Reshaping a minibinder against a Dyadobacter NTF2 family protein

The target was a nuclear transport factor 2 family protein from Dyadobacter, possibly a single domain of it: MTDQEQIAEAEERLMTAVKAGDVNVVEALLDEEVQFIDEEGKVIPHSHDLDKYRAGRLLINNIDVCDKQISLIGNTAMVLVIDRIKGKCQGRRFEGRYLYMRVWKRKDTCWKISAASCAAVPVVEF

The starting design was a 63-residue minibinder: MTEKEYQKRAEKQAEKFFKIVRSLLGDDADSEEAKKALRRFKRSFYRVTKDDRESFEKEVGKI

This is the structural model for those sequences.
């Protein structure tokens, strides 16, 4: 299995876990020192992000991949993906477009997410 | 949030994220391959976060 194929499989495992709300699988894909960067450029704890799923406050019903770019450089894979996501947050349905950026690093025999960030894509409502 | 405020936040987010990416790349960050990938990812990020109003002004500006 090529490195490109391994990253595609890891990304699919992540998407499946997110749709299932399977926090244990999501956490297992994260490097222990993973850095999550918020919309203000601040590094936040990954536990803060995962707690949304644990409490059932965030449920993902559907993810449509609109665009996906992967660059593999040595033991590092950079992923940029634009998703259309439908779900529920605190009981309220939502739908939006989101830009995700993830960095995977090869750790021994597997890949782990070492950095991640998400931006909501603006929708002109007025 | 205004488009200017959104873009300013997006620039902060991108700058921090790509600084971390360069750190994670380590020695590979100096390669031409890595530099090209970073430029491509930055371009894609800014294209997607840029605007929804550009087309109106372009149509008017042709007169």
């Amino acid at each position: 299995m090529t490195d490109q194929e391994q990253i595609a499989e890891a990304e699919e495992r992540l998407m499946t876990a997110v749709k299932a709300g399977d926090v244990n699988v999501v956490e297992a894909l994260l490097d222990e020192e993973v850095q999550f960067i918020d919309e203000e450029g601040k590094v936040i704890p990954h536990s803060h992000d995962l707690d949304k799923y644990r409490a059932g406050r965030l449920l993902i019903n559907n993810i449509d991949v609109c665009d996906k770019q992967i660059s593999l450089i040595g033991n590092t894979a950079m992923v940029l993906v634009i998703d259309r996501i439908k779900g529920k947050c605190q009981g309220r349905r939502f739908e939006g477009r989101y830009l995700y950026m993830r960095v995977w690093k090869r750790k021994d025999t597997c890949w782990k997410i070492s950095a991640a960030s998400c931006a909501a894509v603006p929708v002109v409502e007025f | 949030m205004t488009e200017k405020e959104y873009q300013k936040r997006a620039e902060k987010q991108a700058e921090k994220f790509f600084k971390i990416v360069r750190s994670l790349l380590g020695d590979d960050a100096d390669s031409e391959e890595a530099k090209k990938a970073l430029r491509r990812f930055k371009r894609s990020f800014y294209r997607v976060t840029k605007d929804d109003r550009e087309s109106f002004e372009k149509e008017v500006g042709k007169i």

The site lay mainly on the target's strands, where Ile73, Met78, Leu80, Leu99, Met101 and Val103 formed a hydrophobic surface, with an acidic loop from Asp38 to Glu40 at one edge. The binder covered it with two helices. Every structure and binding effect described here was predicted by computation, and none was measured in a laboratory. Replacements were always in the binder, and the partners named for them belong to the target.

The first candidate was Q13E+K16Y+R47Q. In the first helix, Gln13 hydrogen bonded to the target's Ser117 and Cys118 backbone, and Lys16 lay against Ile37 and Gly41; Arg47, in the second, only grazed Asp67 and Gln69. Predicted affinity decreased sharply. Glu13 lost both hydrogen bonds and Tyr16 lost Ile37. Adding a negative charge and removing a positive one beside the acidic loop was a plausible cause.

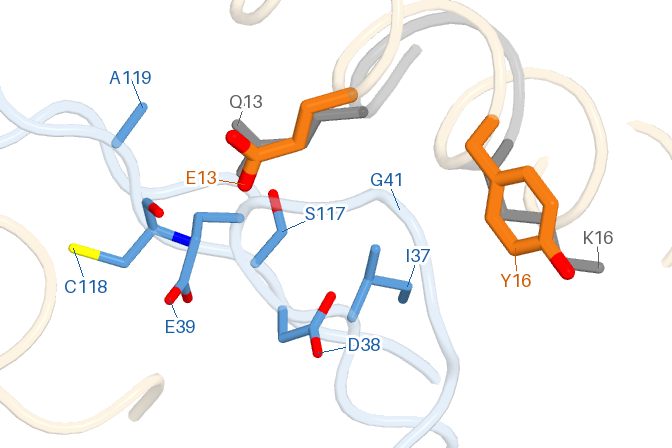
Q13E and K16Y near the target's Ile37, Glu39 and Ser117, with old side chains gray, new ones orange and target residues blue. The close-ups each come from a single predicted structure, whose polar contacts are dashed; the text follows the consensus of the predictions, so the two can differ.

Next came D51R+D52P, in the loop after the second helix. Asp51 had no steady partner, and Asp52 brushed the target's Pro122. This candidate was predicted to bind better and became the working design. Neither new residue made substantial contact, but the binder's Phe56 gained Ala120, while Tyr6 lost its hydrogen bond there. Proline may have stiffened the loop, or shedding negative charge may have helped.

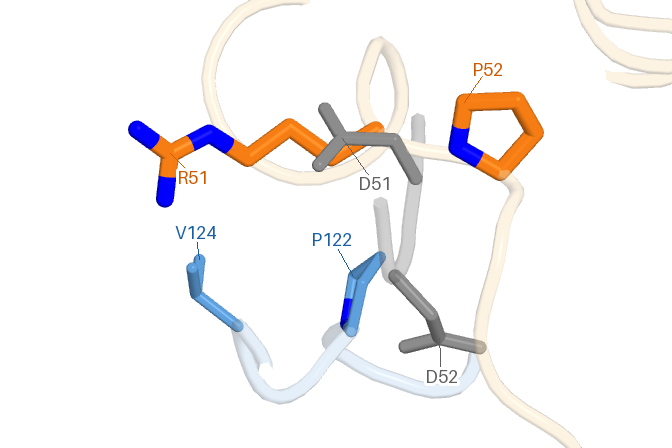
D51R and D52P near the target's Pro122 and Val124, with the old binder overlaid on the new pose.

F41N+E57R+I63Y involved Phe41, which lay across the target's Gln69, Ser71 and Met78 to Leu80; Glu57, against Cys89 and Phe94; and the terminal Ile63, against Leu14, Leu30 and Phe36. The set was predicted to be neutral and was dropped. Asn41 kept Met78 and hydrogen bonded to Ser71, while Arg57 and Tyr63 had no steady partners. The contacts did not explain why such losses were tolerated.

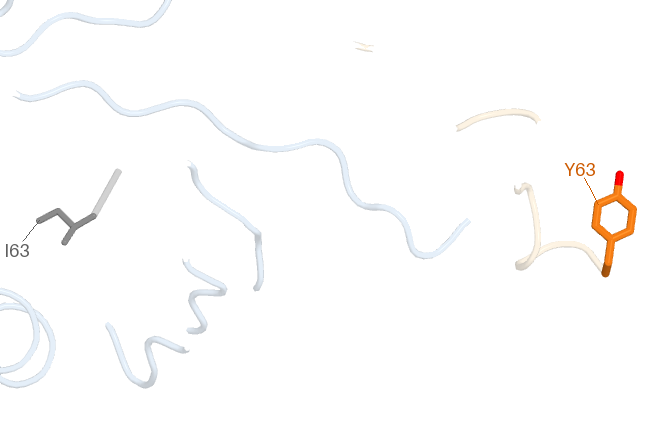
I63Y, with the old binder overlaid on the new pose and no target residue close enough to draw.

In F18G+D28A+I63Q, Phe18 had touched the target's Met101, Asp28 its Ile73, and Ile63 the patch around Phe36. The result was a poorer predicted binder. The pose shifted, Gly18 and Gln63 had no steady contacts, and Ala28 scarcely reached Ile73. Glycine probably both weakened the helix and uncovered Met101.

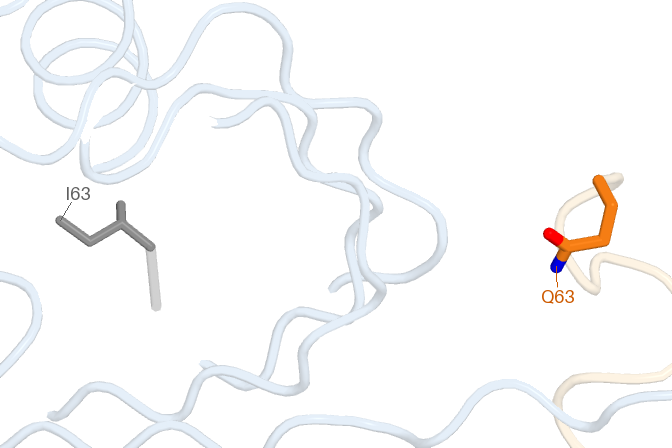
I63Q, with the old binder overlaid on the new pose and no target residue within drawing range.

F17E+D28E lengthened the acid beside the target's Ile73 and replaced Phe17, whose ring rested on Met101 and Ala115 to Ser117. Predicted affinity decreased. Glu28 kept Ile73. Glu17 hydrogen bonded to Ser117 but left both alanines, and the binder's Gln13 lost its own Ser117 bond. Burying a carboxylate on a largely nonpolar surface was the likely cost.

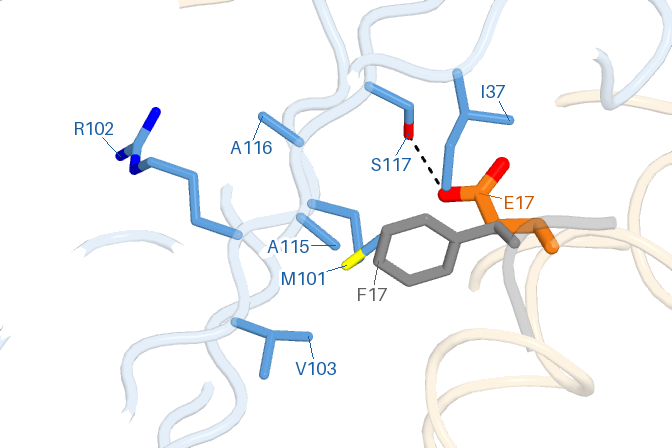
F17E among the target's Ile37, Met101 and Ala115 to Ser117.

E59V+K62Q altered the binder's tail. Glu59 formed a salt bridge with the target's Lys52, while Lys62 touched Phe36, Asp38, Ile44 and Asp49 but sat near the like charge of Lys52. Predicted affinity was essentially unchanged, and neither was kept. Val59 moved against Glu39 and Cys118 to Ala120, and Gln62 hydrogen bonded to the Cys118 backbone. Relieving a repulsion may have offset losing a salt bridge.

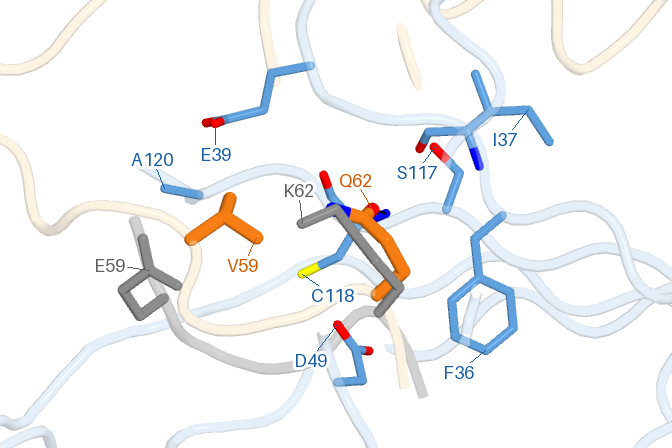
E59V and K62Q near the target's Phe36, Glu39, Asp49 and Cys118.

K16N+E33Q+V48A changed Lys16, by the target's Ile37 and Gly41; Glu33, by Ile73; and Val48, by Leu99 and Val121. It was predicted to bind about as well, so the working design stayed. Asn16 and Gln33 hydrogen bonded to the backbones of Gly41 and Leu72, respectively, perhaps compensating for Ala48 no longer reaching Leu99.

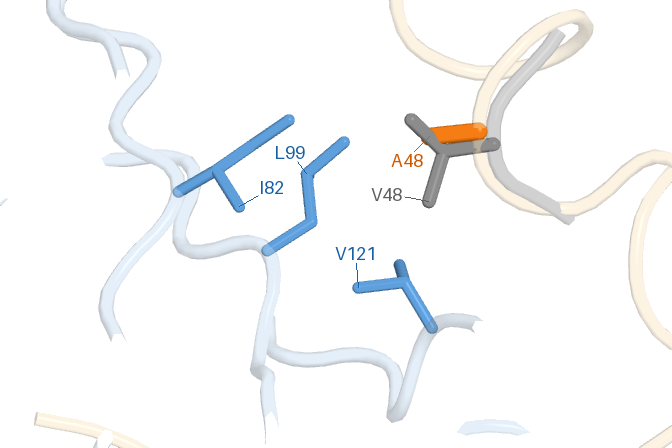
V48A beside the target's Ile82, Leu99 and Val121.

F17M+E59G replaced the ring over the target's Met101 and the tail's salt bridge to Lys52. The pair was predicted to be deleterious. Met17 kept Met101 and both alanines but lost Ser117, and Gly59 retained only a backbone hydrogen bond to Lys52. A flexible chain may have filled the space less well than a ring, though glycine could also have loosened the tail.

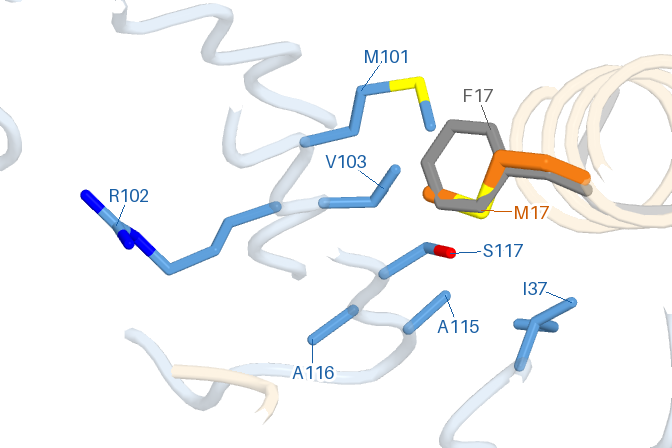
F17M against the target's Ile37, Met101, Ala115 and Ala116.

Then came K16F+L25Y+R51L. Lys16 lay by the target's Ile37 and Gly41, Leu25 touched Ile73 and Thr76, and Arg51 skimmed Pro122. This candidate was predicted to bind far worse. It could not be placed reliably on the target, so contacts offered no explanation, although both heavily penalized candidates so far had an aromatic ring at position 16.

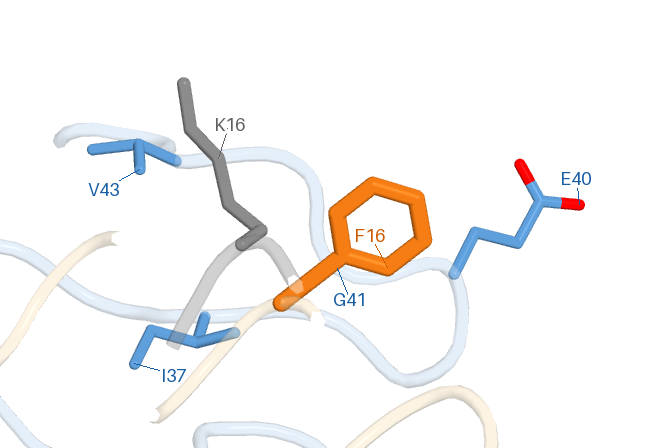
K16F near the target's Ile37, Glu40, Gly41 and Val43.

D28E+V48E+K62Q combined changes at Asp28, on the target's Ile73; Val48, on Leu99 and Val121; and Lys62, near Lys52. Predicted affinity increased, and all three entered the working design. Glu48 kept the valine's partners, added Ile82 and formed a salt bridge with Arg97. Gln62 again bonded to the Cys118 backbone, and Glu28 stayed on Ile73. Glutamate apparently suited position 48 because its carbons could cover nonpolar residues while its tip reached a positive charge, but no replacement was tested alone.

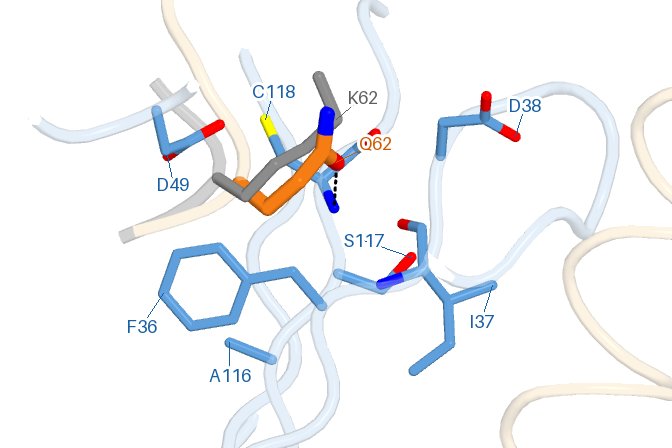
K62Q among the target's Phe36, Ile37, Asp49, Ser117 and Cys118.

A34L+A37F+R53F introduced larger hydrophobic groups. Ala34 touched the target's Ile73, Ala37 only skirted Ser71, Ile73 and Met78, and Arg53 lay on Val121. Predicted affinity fell steeply. Leu34 and Phe37 both reached Met78 and Phe53 met Pro122, but the binder's Leu38 lost Met78 and Phe18 lost Met101. The added bulk probably wedged the second helix out of its close fit.

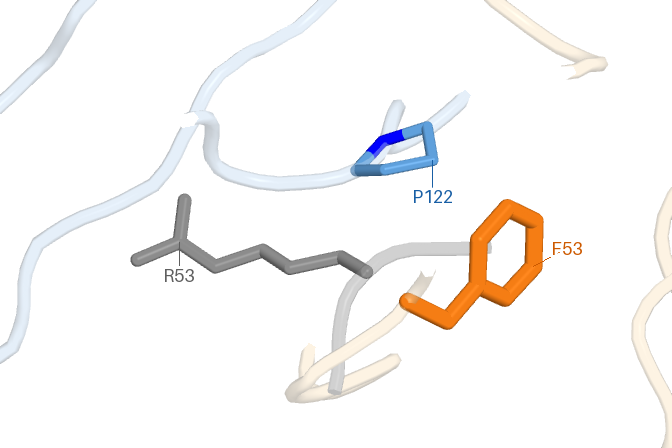
R53F beside the target's Pro122, with the old binder overlaid on the new pose.

R40Y+S44P+E48T ran along that same helix, where Arg40 and Ser44 hydrogen bonded to the target's Gln69 and Glu48 paired with Arg97. It was a much poorer predicted binder. Both hydrogen bonds and the salt bridge disappeared, and Thr48 touched only Val121. Pro44 reached Leu80 and Leu99, but a proline there probably distorted the helix.

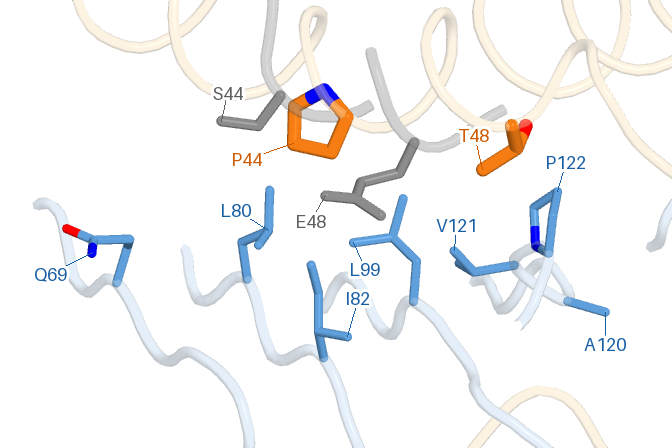
S44P and E48T near the target's Gln69, Leu80, Leu99 and Val121.

In L24I+E28K, Leu24 had touched the target's Val103 and Ser114, with a backbone hydrogen bond to Lys105, and Glu28 had touched Ile73. The pair was predicted to be neutral and was set aside. Ile24 kept the packing without the bond, and Lys28 touched Ile73 and Gly74, suggesting that charge mattered little at position 28.

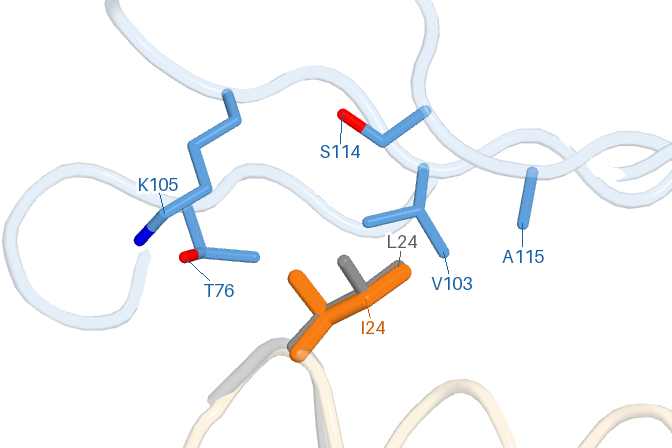
L24I beside the target's Val103, Lys105 and Ser114.

Q13A+S31T removed the glutamine bonded to the target's Ser117 and Cys118 and enlarged a serine at the fringe of Ile73. Predicted affinity held steady, and the working design stood. Ala13 touched only Glu39, and Thr31 remained marginal. Those hydrogen bonds thus seemed dispensable, so their loss alone was unlikely to explain the first candidate.

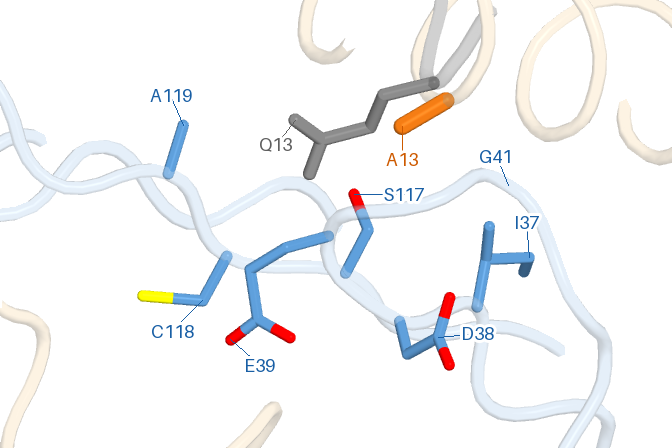
Q13A near the target's Glu39, Ser117 and Cys118.

Q13H+S44M revisited that glutamine along with Ser44, a hydrogen bond partner of the target's Gln69. It was predicted to bind no better or worse and was not adopted. His13 kept a bond to Ser117, while Met44 traded its bond for packing against Gln69 and Leu80. Both positions appeared to accept uncharged, helix-compatible alternatives.

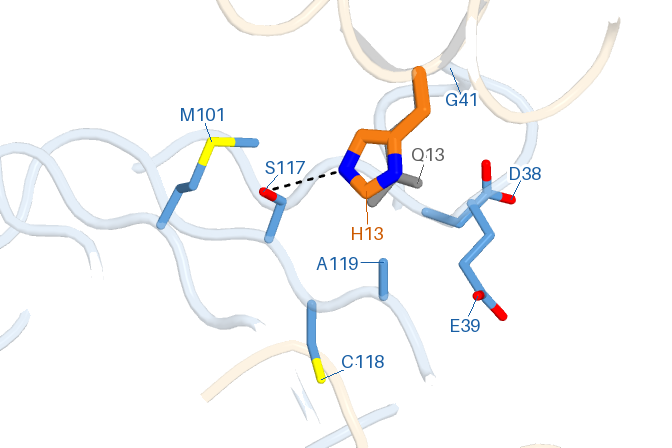
Q13H near the target's Glu39, Ser117 and Ala119.

F17L+E33D+A37L changed the ring over the target's Met101, the glutamate on Ile73 and the alanine near Ser71. The candidate was predicted to bind worse. Leu17 lost Ala115 and Ala116, Asp33 hardly reached Ile73, and Leu37 pressed against Ser71, Ile73 and Met78. This fitted both a need for the ring at 17 and limited room at 37, without separating them.

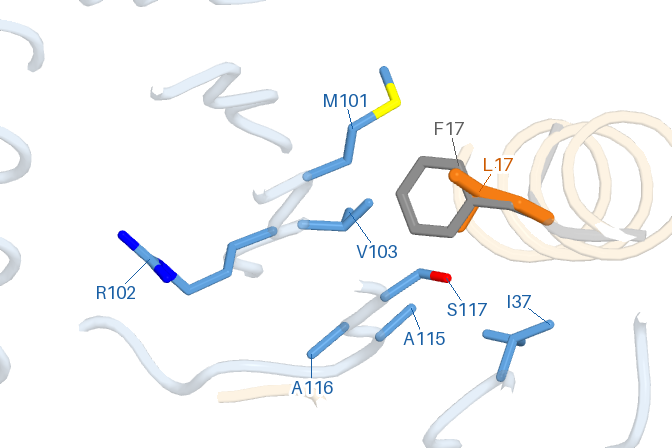
F17L by the target's Met101 and Ala115 to Ser117.

K16L+E48F put hydrophobic groups in place of Lys16, by the target's Ile37 and Gly41, and Glu48, paired with Arg97. These replacements were predicted to be deleterious. Leu16 kept its neighbors and added Lys42; Phe48 touched Ile82, Leu99 and Phe126 but gave up Val121 and the salt bridge. Nonpolar contact apparently could not replace polar groups at these edges.

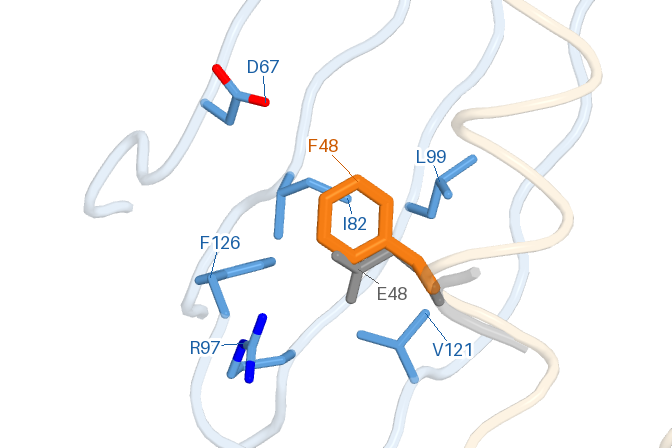
E48F among the target's Ile82, Arg97, Leu99 and Phe126.

In R9K+P52N+E59K, Arg9 had grazed the target's Glu39 and Glu40, Pro52 had grazed Pro122, and Glu59 now lay on Cys89 and Phe94. Predicted affinity stayed level, and nothing was carried forward. Lys9 touched Glu39, and Lys59 kept the glutamate's partners. Asn52 bonded to the Ala120 backbone as the binder's Tyr6 let go, seemingly an even exchange.

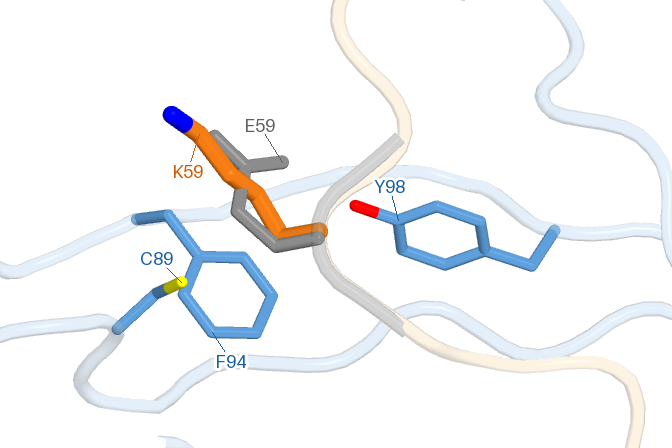
E59K beside the target's Cys89, Phe94 and Tyr98.

L24W+R53A enlarged the leucine on the target's Val103 and Ser114 and shortened the arginine on Val121. It was an equivalent predicted binder and was not retained. Trp24 exchanged Val103 for packing against Lys105, and Ala53 touched Ala120 and Val121. Position 24 evidently had room for varied hydrophobic shapes.

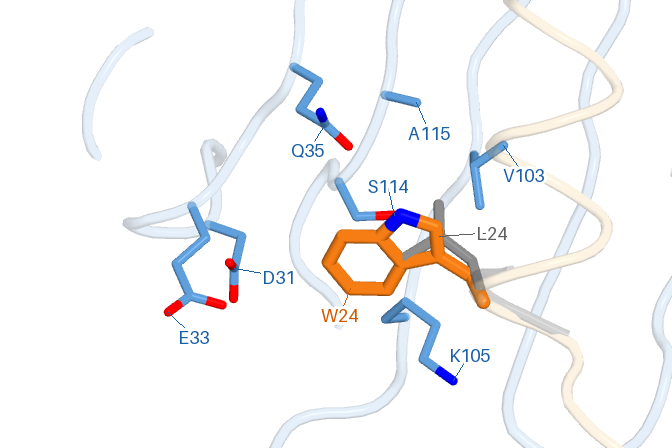
L24W near the target's Val103, Lys105 and Ser114.

The best design overall was therefore the tenth candidate, carrying D28E+V48E+D51R+D52P+K62Q. It had a confidently modelled interface and was predicted to bind better than the start: MTEKEYQKRAEKQAEKFFKIVRSLLGDEADSEEAKKALRRFKRSFYRETKRPRESFEKEVGQI

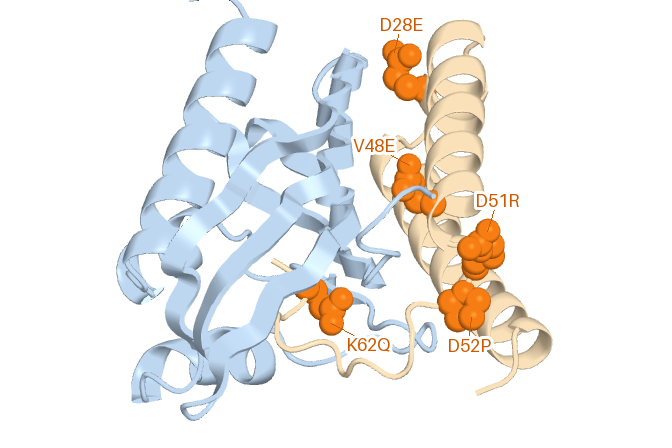
The final complex, with the target pale blue, the binder pale orange and side chains that differ from the start as orange spheres.

For this target, the predictions favored a hydrophobic center with polar edges, though every inference rested on grouped replacements. The binder's Phe17, Phe18, Val21 and Phe45 covered the surface around the target's Met101, and every candidate that replaced Phe17 was predicted to bind worse. Small residues were favored at binder positions 34 and 37, a polar one at 16, glutamate at 48 to reach the target's Arg97, and, less certainly, glutamine at 62 to meet its Cys118 backbone. The loop did better with Arg51 and Pro52 than with two aspartates, while positions 24 and 28 were permissive, and 13 accepted uncharged alternatives. The predictions argued against negative charge at 13 or 17, bulky hydrophobic groups at 16 or 37, and glycine or proline within the binding helices.